The target is a rubrerythrin diiron-binding domain-containing protein from Desulfovibrionaceae.

Target sequence: MAEFFSAADVVGAAVEMERRGQALYARLASEASDPTVKRFFESLAAEERRHEELFTAMAGRVGKAELPAWSSMEEYSDYLDALLDSHALFSPGFADALAARSGELEGAVRGAMQLEKDSMIFFQEMLHLIAGSEHSFILECIEEERRHLRQLSALIRK

Starting minibinder: RRRRGLSPREESDELLEELAERYYELRDDPDADEEEEKEALDALLVFISKDRDEQEEIAAEYYARR

Modelled complex:
């Protein structure tokens, strides 16, 4: 995912992001001992799966369309690479470290909040890159990530 | 009774806050029953596990019966 040549490349990064999020939440659910906590993480995994399906369909619609012209496509591609490199789901060891703390609800929730924020930032950049006809789908995902962030925050307020 | 002037989204947001506050009150009270605290945490977790439409329906029913 180091190079972005087309709209399909950008949307493909979103698909991979959702797949990794789905896998992480499924792993957290499998390791949770509390049935209510397990079901909570299962619900998050299901939402990530729905987003993966949405972006997969979008990738098919946008196809090989070229990204909008920029004064420096190389500079913007480097920025997108940096954005993904810093994303929690693409950071080496993040998933393992979070799972290793499976007995700590607060730690798992804070990790979930981080990946939701990172994903929302990437989706907001997609609004600058992807055809306007797709924006309603991207905005729906952004709104859902904001809702998740607010609800996750409610679990860890002191 | 329904709360006047609140949209379904606003009712859902208010229920989220109420469930969270109930959980924190029990968690922070050294005399609170441990089972009551768990029930409050479970109620919060169950609510946030629902999708938006379900949350709005739950909140509407909750406030209609209050």
């Amino acid at each position: 995912m180091a190079e972005f040549f087309s709209a399909a490349d950008v949307v493909g990064a979103a698909v991979e992001m959702e797949r990794r999020g789905q896998a992480l939440y499924a792993r957290l659910a499998s390791e949770a001992s509390d049935p209510t906590v397990k079901r909570f993480f299962e619900s998050l995994a299901a939402e990530e799966r729905r987003h993966e399906e949405l972006f997969t369909a979008m990738a098919g619609r946008v196809g090989k369309a070229e990204l909008p012209a920029w004064s420096s496509m190389e500079e913007y591609s480097d920025y997108l690479d940096a954005l993904l490199d810093s994303h929690a789901l693409f950071s080496p060891g993040f998933a393992d470290a979070l799972a290793a703390r499976s007995g700590e609800l607060e730690g798992a929730v804070r990790g979930a909040m981080q990946l939701e924020k990172d994903s929302m930032i990437f989706f907001q950049e997609m609004l600058h890159l992807i055809a306007g006809s797709e924006h309603s789908f991207i905005l729906e995902c952004i709104e859902e990530e904001r809702r998740h962030l607010r609800q996750l925050s409610a679990l860890i307020r002191k | 009774r329904r709360r006047r002037g609140l949209s379904p989204r606003e009712e859902s947001d208010e229920l989220l806050e109420e469930l969270a506050e109930r959980y924190y009150e029990l968690r922070d009270d050294p005399d609170a029953d441990e089972e009551e605290e768990k029930e409050a945490l479970d109620a919060l977790l169950v609510f946030i596990s629902k999708d938006r439409d379900e949350q709005e329906e739950i909140a509407a029913e909750y406030y209609a019966r209050r």

Every structure and outcome here is a computer model's prediction, not a laboratory measurement.

Q: Give me a call on the binder swaps A20L and R27T, with the starting design as parent: keep, cut, or indifferent?

A: Cut; predicted binding worsens sharply. In the parent's first helix, A20 grazes target A154 and R27 hydrogen-bonds to the backbone of target R157. The variant has no reliable pose. Leucine may crowd the site, or threonine may fall short of that backbone.

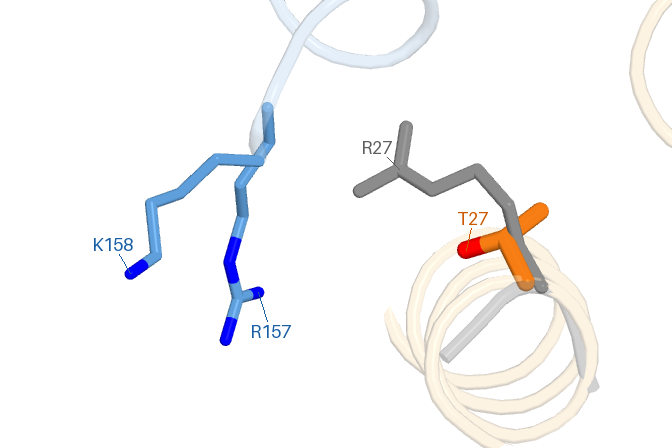
R27T near target R157 and K158, with the variant laid onto the parent's pose (old side chain gray, new orange, target residues blue). In every panel, a dashed line is a polar contact in that particular model; the text follows the consensus of the predictions, so the two can differ.

Q: Is binding lost with L16F and L44V?

A: Yes, predicted binding declines. In helix 1, F16 rests against target Q151 and A154, which L16 only brushed. In helix 2, V44 meets target L155 as L44 did. These contacts don't explain the decline.

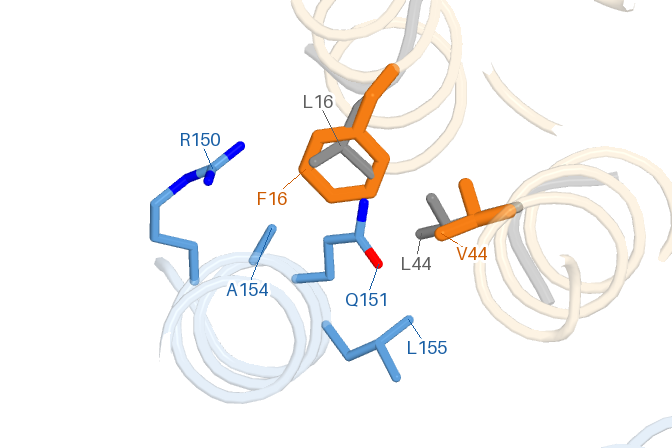
L16F and L44V beside target R150, Q151, A154 and L155.

Q: Consider R9N. Does it raise, lower, or preserve binding?

A: It roughly preserves it in the model, and the parent stays. Helix 1 loses R9's salt bridge to target E143 and R27's hydrogen bond, while binder L16 and R52 gain packing on target A154 and R147. Either the lost bonds matter little or the gains offset them.

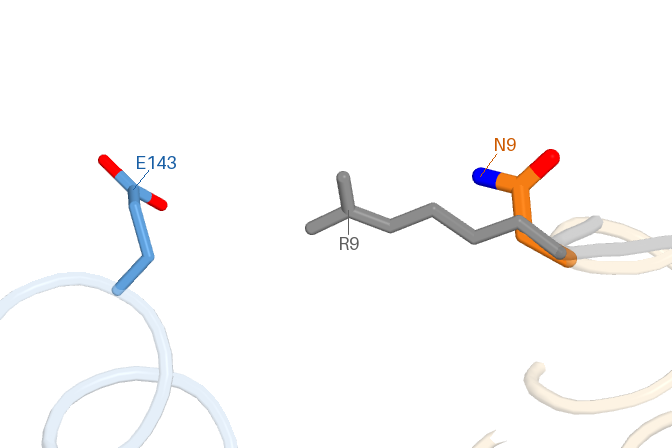
R9N near target E143.

Q: Does Y24W bring about stronger binding than the parent's?

A: Yes, stronger binding is predicted, and this variant becomes the parent. W24, in helix 1, retains tyrosine's hydrogen bond to the target's A154 backbone and its packing on R157, and adds L155 and I156. The larger ring probably covers more of this nonpolar patch. Binder R27 loses its hydrogen bond and sits near the like-charged target R157, but binder D28 now forms a salt bridge with that arginine, and binder D42 hydrogen-bonds to target T36.

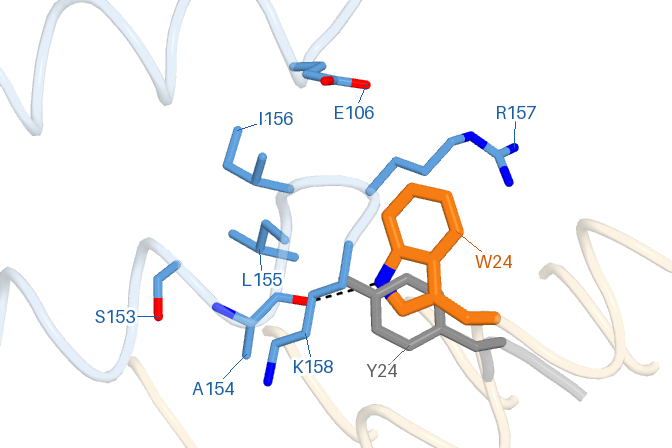
Y24W among target A154, L155, I156 and R157.

Q: If the K38M variant were made, would it lose its grip?

A: Yes, its modelled grip loosens greatly. K38, in helix 2, forms a salt bridge with target D34. Uncharged methionine cannot, and the binder adopts a different pose with M38 against target L149. The charge pair may help position the binder.

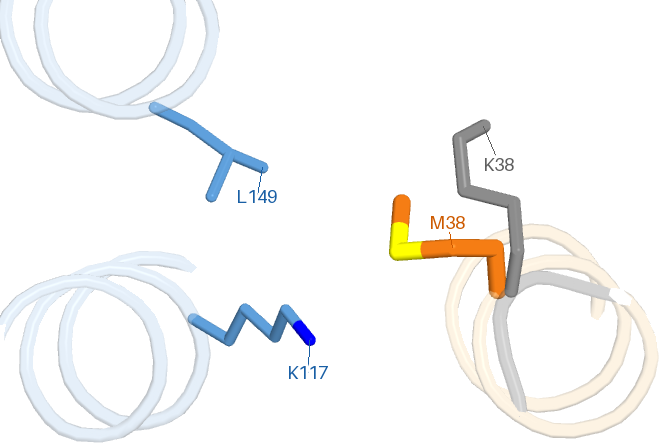
K38M near target K117 and L149, with the old binder laid onto the new pose.

Q: What is the call on K38N with L45M?

A: Cut; predicted binding is far worse. No dependable pose emerges. Asparagine removes the charge that pairs with target D34, while flexible methionine replaces a helix 2 leucine nestled among target T36, V37, F40, L105 and L155. Either could be responsible.

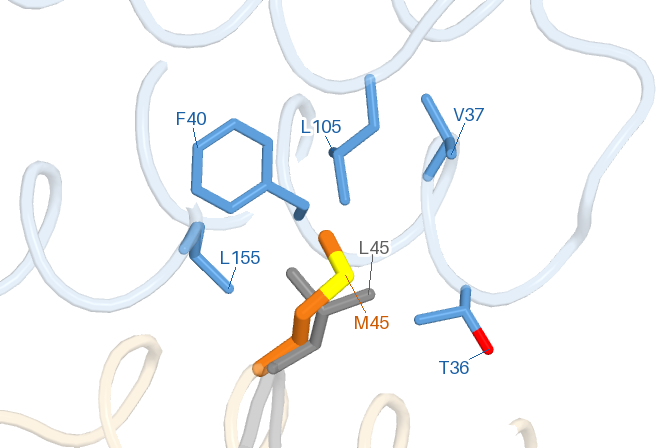
L45M among target T36, V37, F40, L105 and L155.

Q: Do L41A and D42E, both in helix 2, cost any binding?

A: Yes, computed binding falls steeply. A41 loses leucine's contact with target L105. D42 packed against and hydrogen-bonded to target T36, whereas E42 only skims it. The bridge from binder K38 to target D34 also disappears, suggesting that this whole end of the interface loosens.

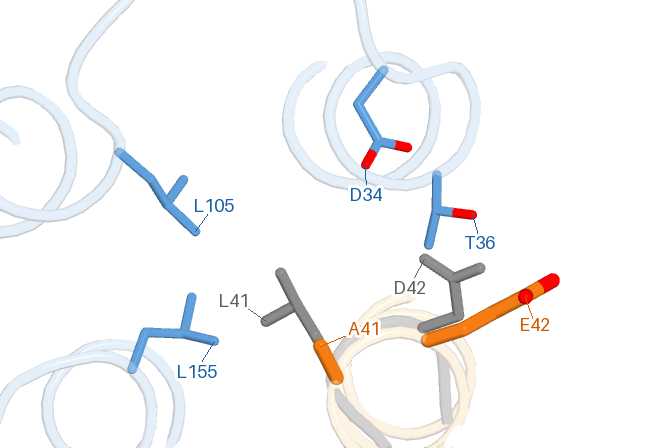
L41A and D42E near target D34, T36, L105 and L155.

Q: Take Q55K. Does binding rise, fall, or hold?

A: It falls a long way in the prediction. Q55, in helix 3, hydrogen-bonds to target R147 and Q151, and with lysine the model finds no convincing pose. Glutamine's amide both donates and accepts hydrogen bonds. Lysine only donates, and would bring a positive charge up to the arginine.

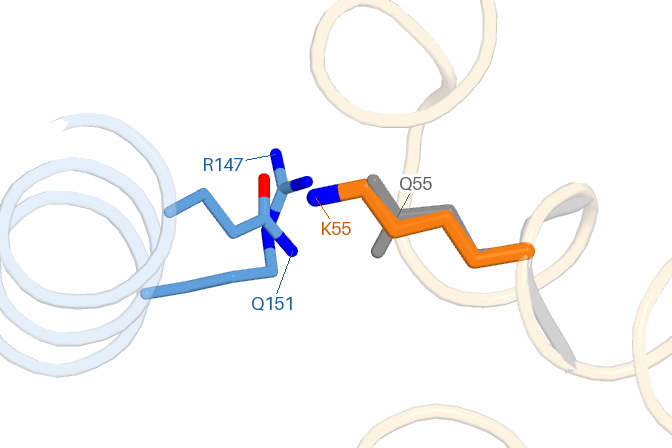
Q55K near target R147 and Q151, with the variant laid onto the parent's pose.

Q: Do D28Q and D51W together outbind the parent?

A: No, predicted binding weakens greatly, leaving the pose uncertain. Q28 cannot maintain the salt bridge to target R157, and W51 puts a bulky ring in a loop where aspartate just grazed target R147. Their effects cannot be separated.

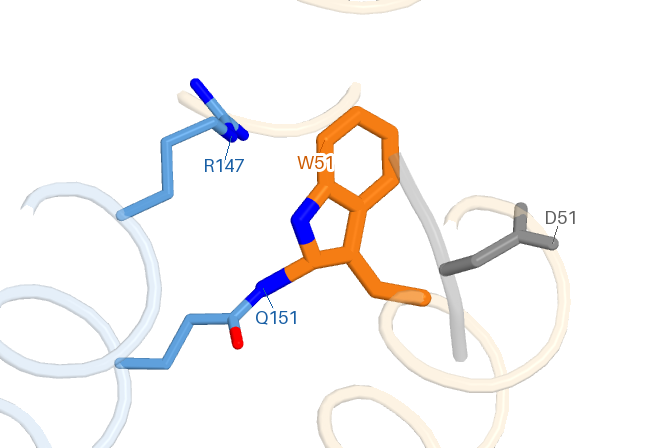
D51W near target R147 and Q151.

Q: Would a variant with I48Y and Q55L lose hold of the target?

A: Yes, its hold is expected to be far looser, and no pose is trustworthy. I48, in helix 2, fits against target F40, Q151 and L155, where tyrosine may be too large. Leucine at 55 cannot make glutamine's hydrogen bonds.

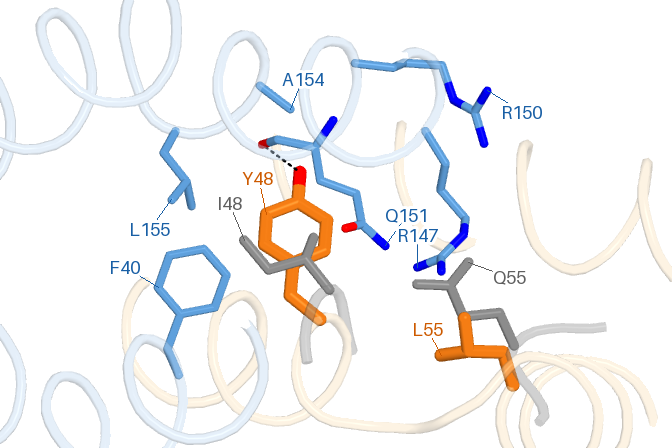
I48Y and Q55L near target F40, R147, Q151 and L155.

Q: Keep, cut, or indifferent on K38A with Q55E?

A: Cut; modelled binding is much worse, without a settled pose. Alanine gives up the bridge to target D34. Glutamate might suit target R147, but lacks the hydrogen-bond donor that glutamine can offer target Q151. With K38 also gone, its own effect is unknown.

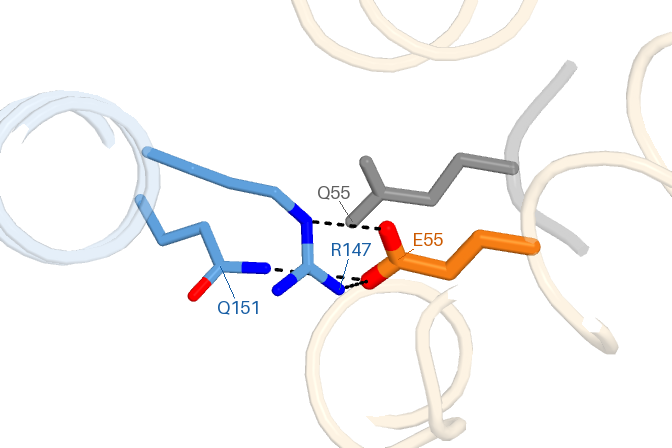
Q55E beside target R147 and Q151.

Q: Is binding lost when R9Q is paired with L44F?

A: Yes, it declines in the model. Q9 drops a contact with target E143 that is already faint in this parent. F44 meets target A154 and L155 as leucine did, but binder L45 and I48 lose L155, while binder Y23 picks it up. The ring may be displacing its neighbours, though it is not tested alone.

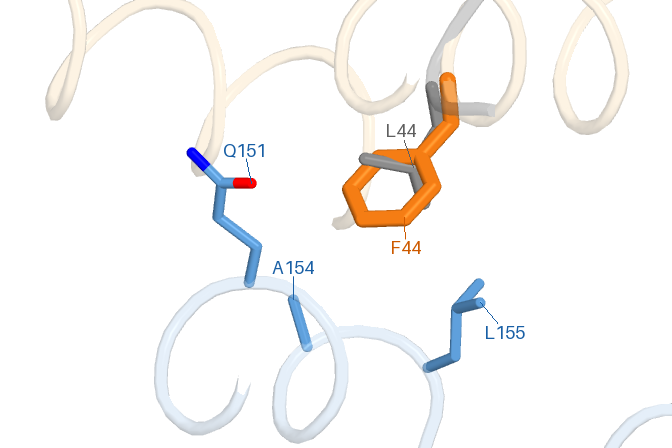
L44F beside target Q151, A154 and L155.

Q: Consider R52Q. Is binding raised, lowered, or preserved?

A: Predicted binding is about preserved, and the parent stays. Both side chains lie against target R147 from helix 3, so the contact seems not to need a positive charge.

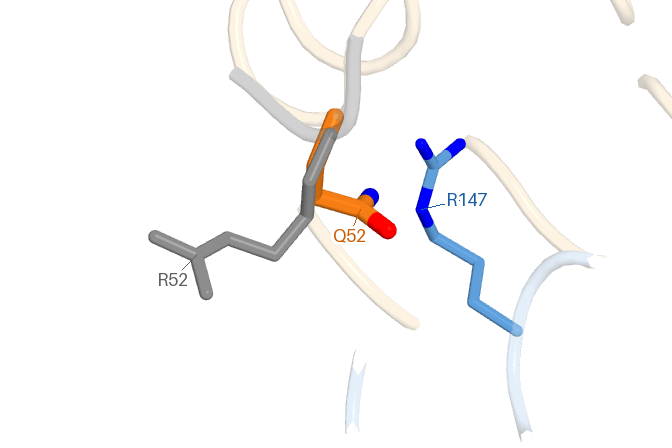
R52Q beside target R147.

Q: Does A20V strengthen binding?

A: No, computed binding weakens. Valine sits against target A154 as alanine does in this parent, but binder L16 loses its contact with target Q151. A branched side chain may prop helix 1 away from the target, which would also fit the earlier A20L variant.

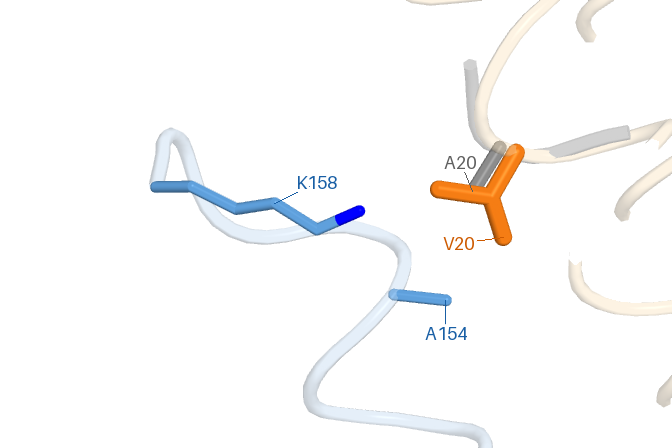
A20V near target A154 and K158.

Q: With E17D and L41R, would the binder's grip slip?

A: No, its predicted grip tightens, and this variant becomes the parent. Position 17, in helix 1, makes no lasting target contact either way. R41 trades leucine's packing on target L105 for a salt bridge to target D34, alongside binder K38, while binder D42 loses its hydrogen bond to target T36. The added bridge is the likelier cause, though neither swap is isolated.

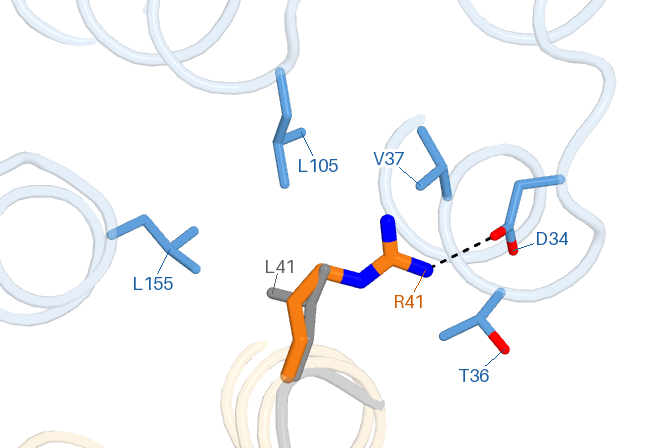
L41R near target D34, T36, V37 and L105.

Q: Give me a call on R52E with E56M.

A: Indifferent; predicted binding is essentially flat, so neither swap is kept. E52 lies against target R147 as arginine did, with no evident benefit from the reversed charge. Position 56, also in helix 3, has no stable target contact before or after.

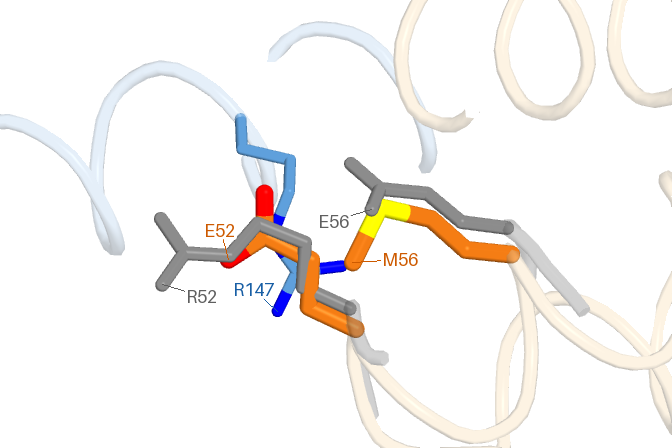
R52E and E56M near target R147.

Q: Is any binding lost with R3H and R52E?

A: No, modelled binding is about the same, and the parent stands. Position 3, in the binder's opening loop, does not engage the target as either residue, and E52 again rests on target R147.

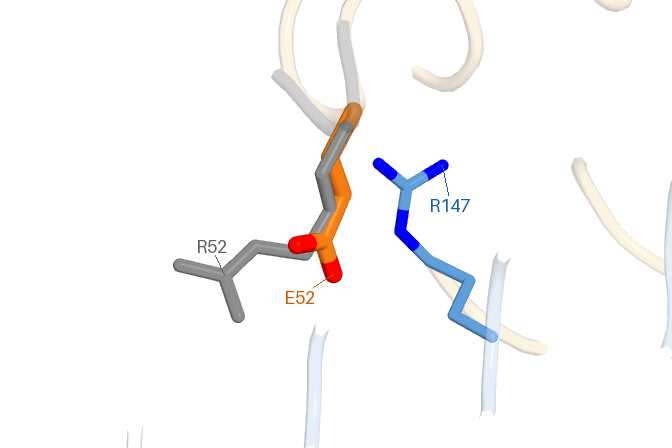
R52E beside target R147.

Q: Does D13E raise, lower, or preserve binding?

A: It more or less preserves it in the prediction, and is not carried forward. D13, in helix 1, packs against target R150, while the longer glutamate touches it only lightly. The closeness of this contact appears to matter little.

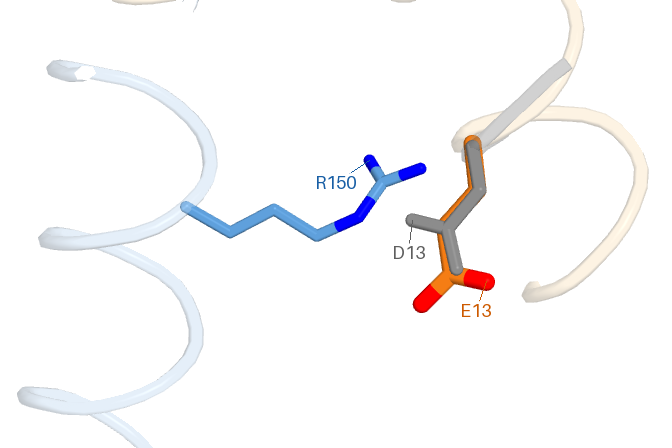
D13E beside target R150.

The best design overall carries Y24W, E17D and L41R. It has a confidently modelled interface and is predicted to bind far better than the start.

Final sequence: RRRRGLSPREESDELLDELAERYWELRDDPDADEEEEKEARDALLVFISKDRDEQEEIAAEYYARR

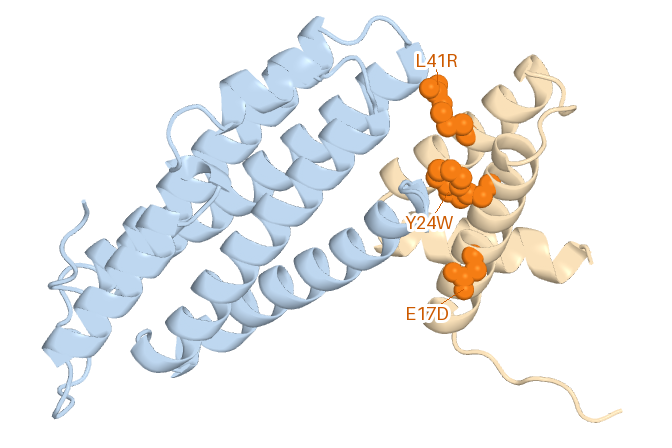
The final complex, with the target pale blue, the binder pale orange and the side chains that differ from the start as orange spheres.

The predictions favor a close-fitting nonpolar centre with polar anchors around it. Binder L44, L45 and I48 together cover target V37, F40, L105, A154 and L155, with L16 alongside on Q151 and A154. Variants that altered these residues all fared worse, though each carried a second swap. Binder position 24 suits a large aromatic that can hydrogen-bond to the target's A154 backbone, with tryptophan preferred to tyrosine, while position 20 does best as a small alanine.

Around that centre, the predictions favor positive side chains at binder positions 38 and 41 facing target D34, a neutral amide at 55 for target R147 and Q151, and, less certainly, an acid at 28 for target R157. Binder positions 3, 9, 13, 52 and 56 tolerate the swaps tried in variants with little predicted change. The things to avoid are removing the charge at 38, replacing Q55, and adding bulk at 20 or within the nonpolar centre.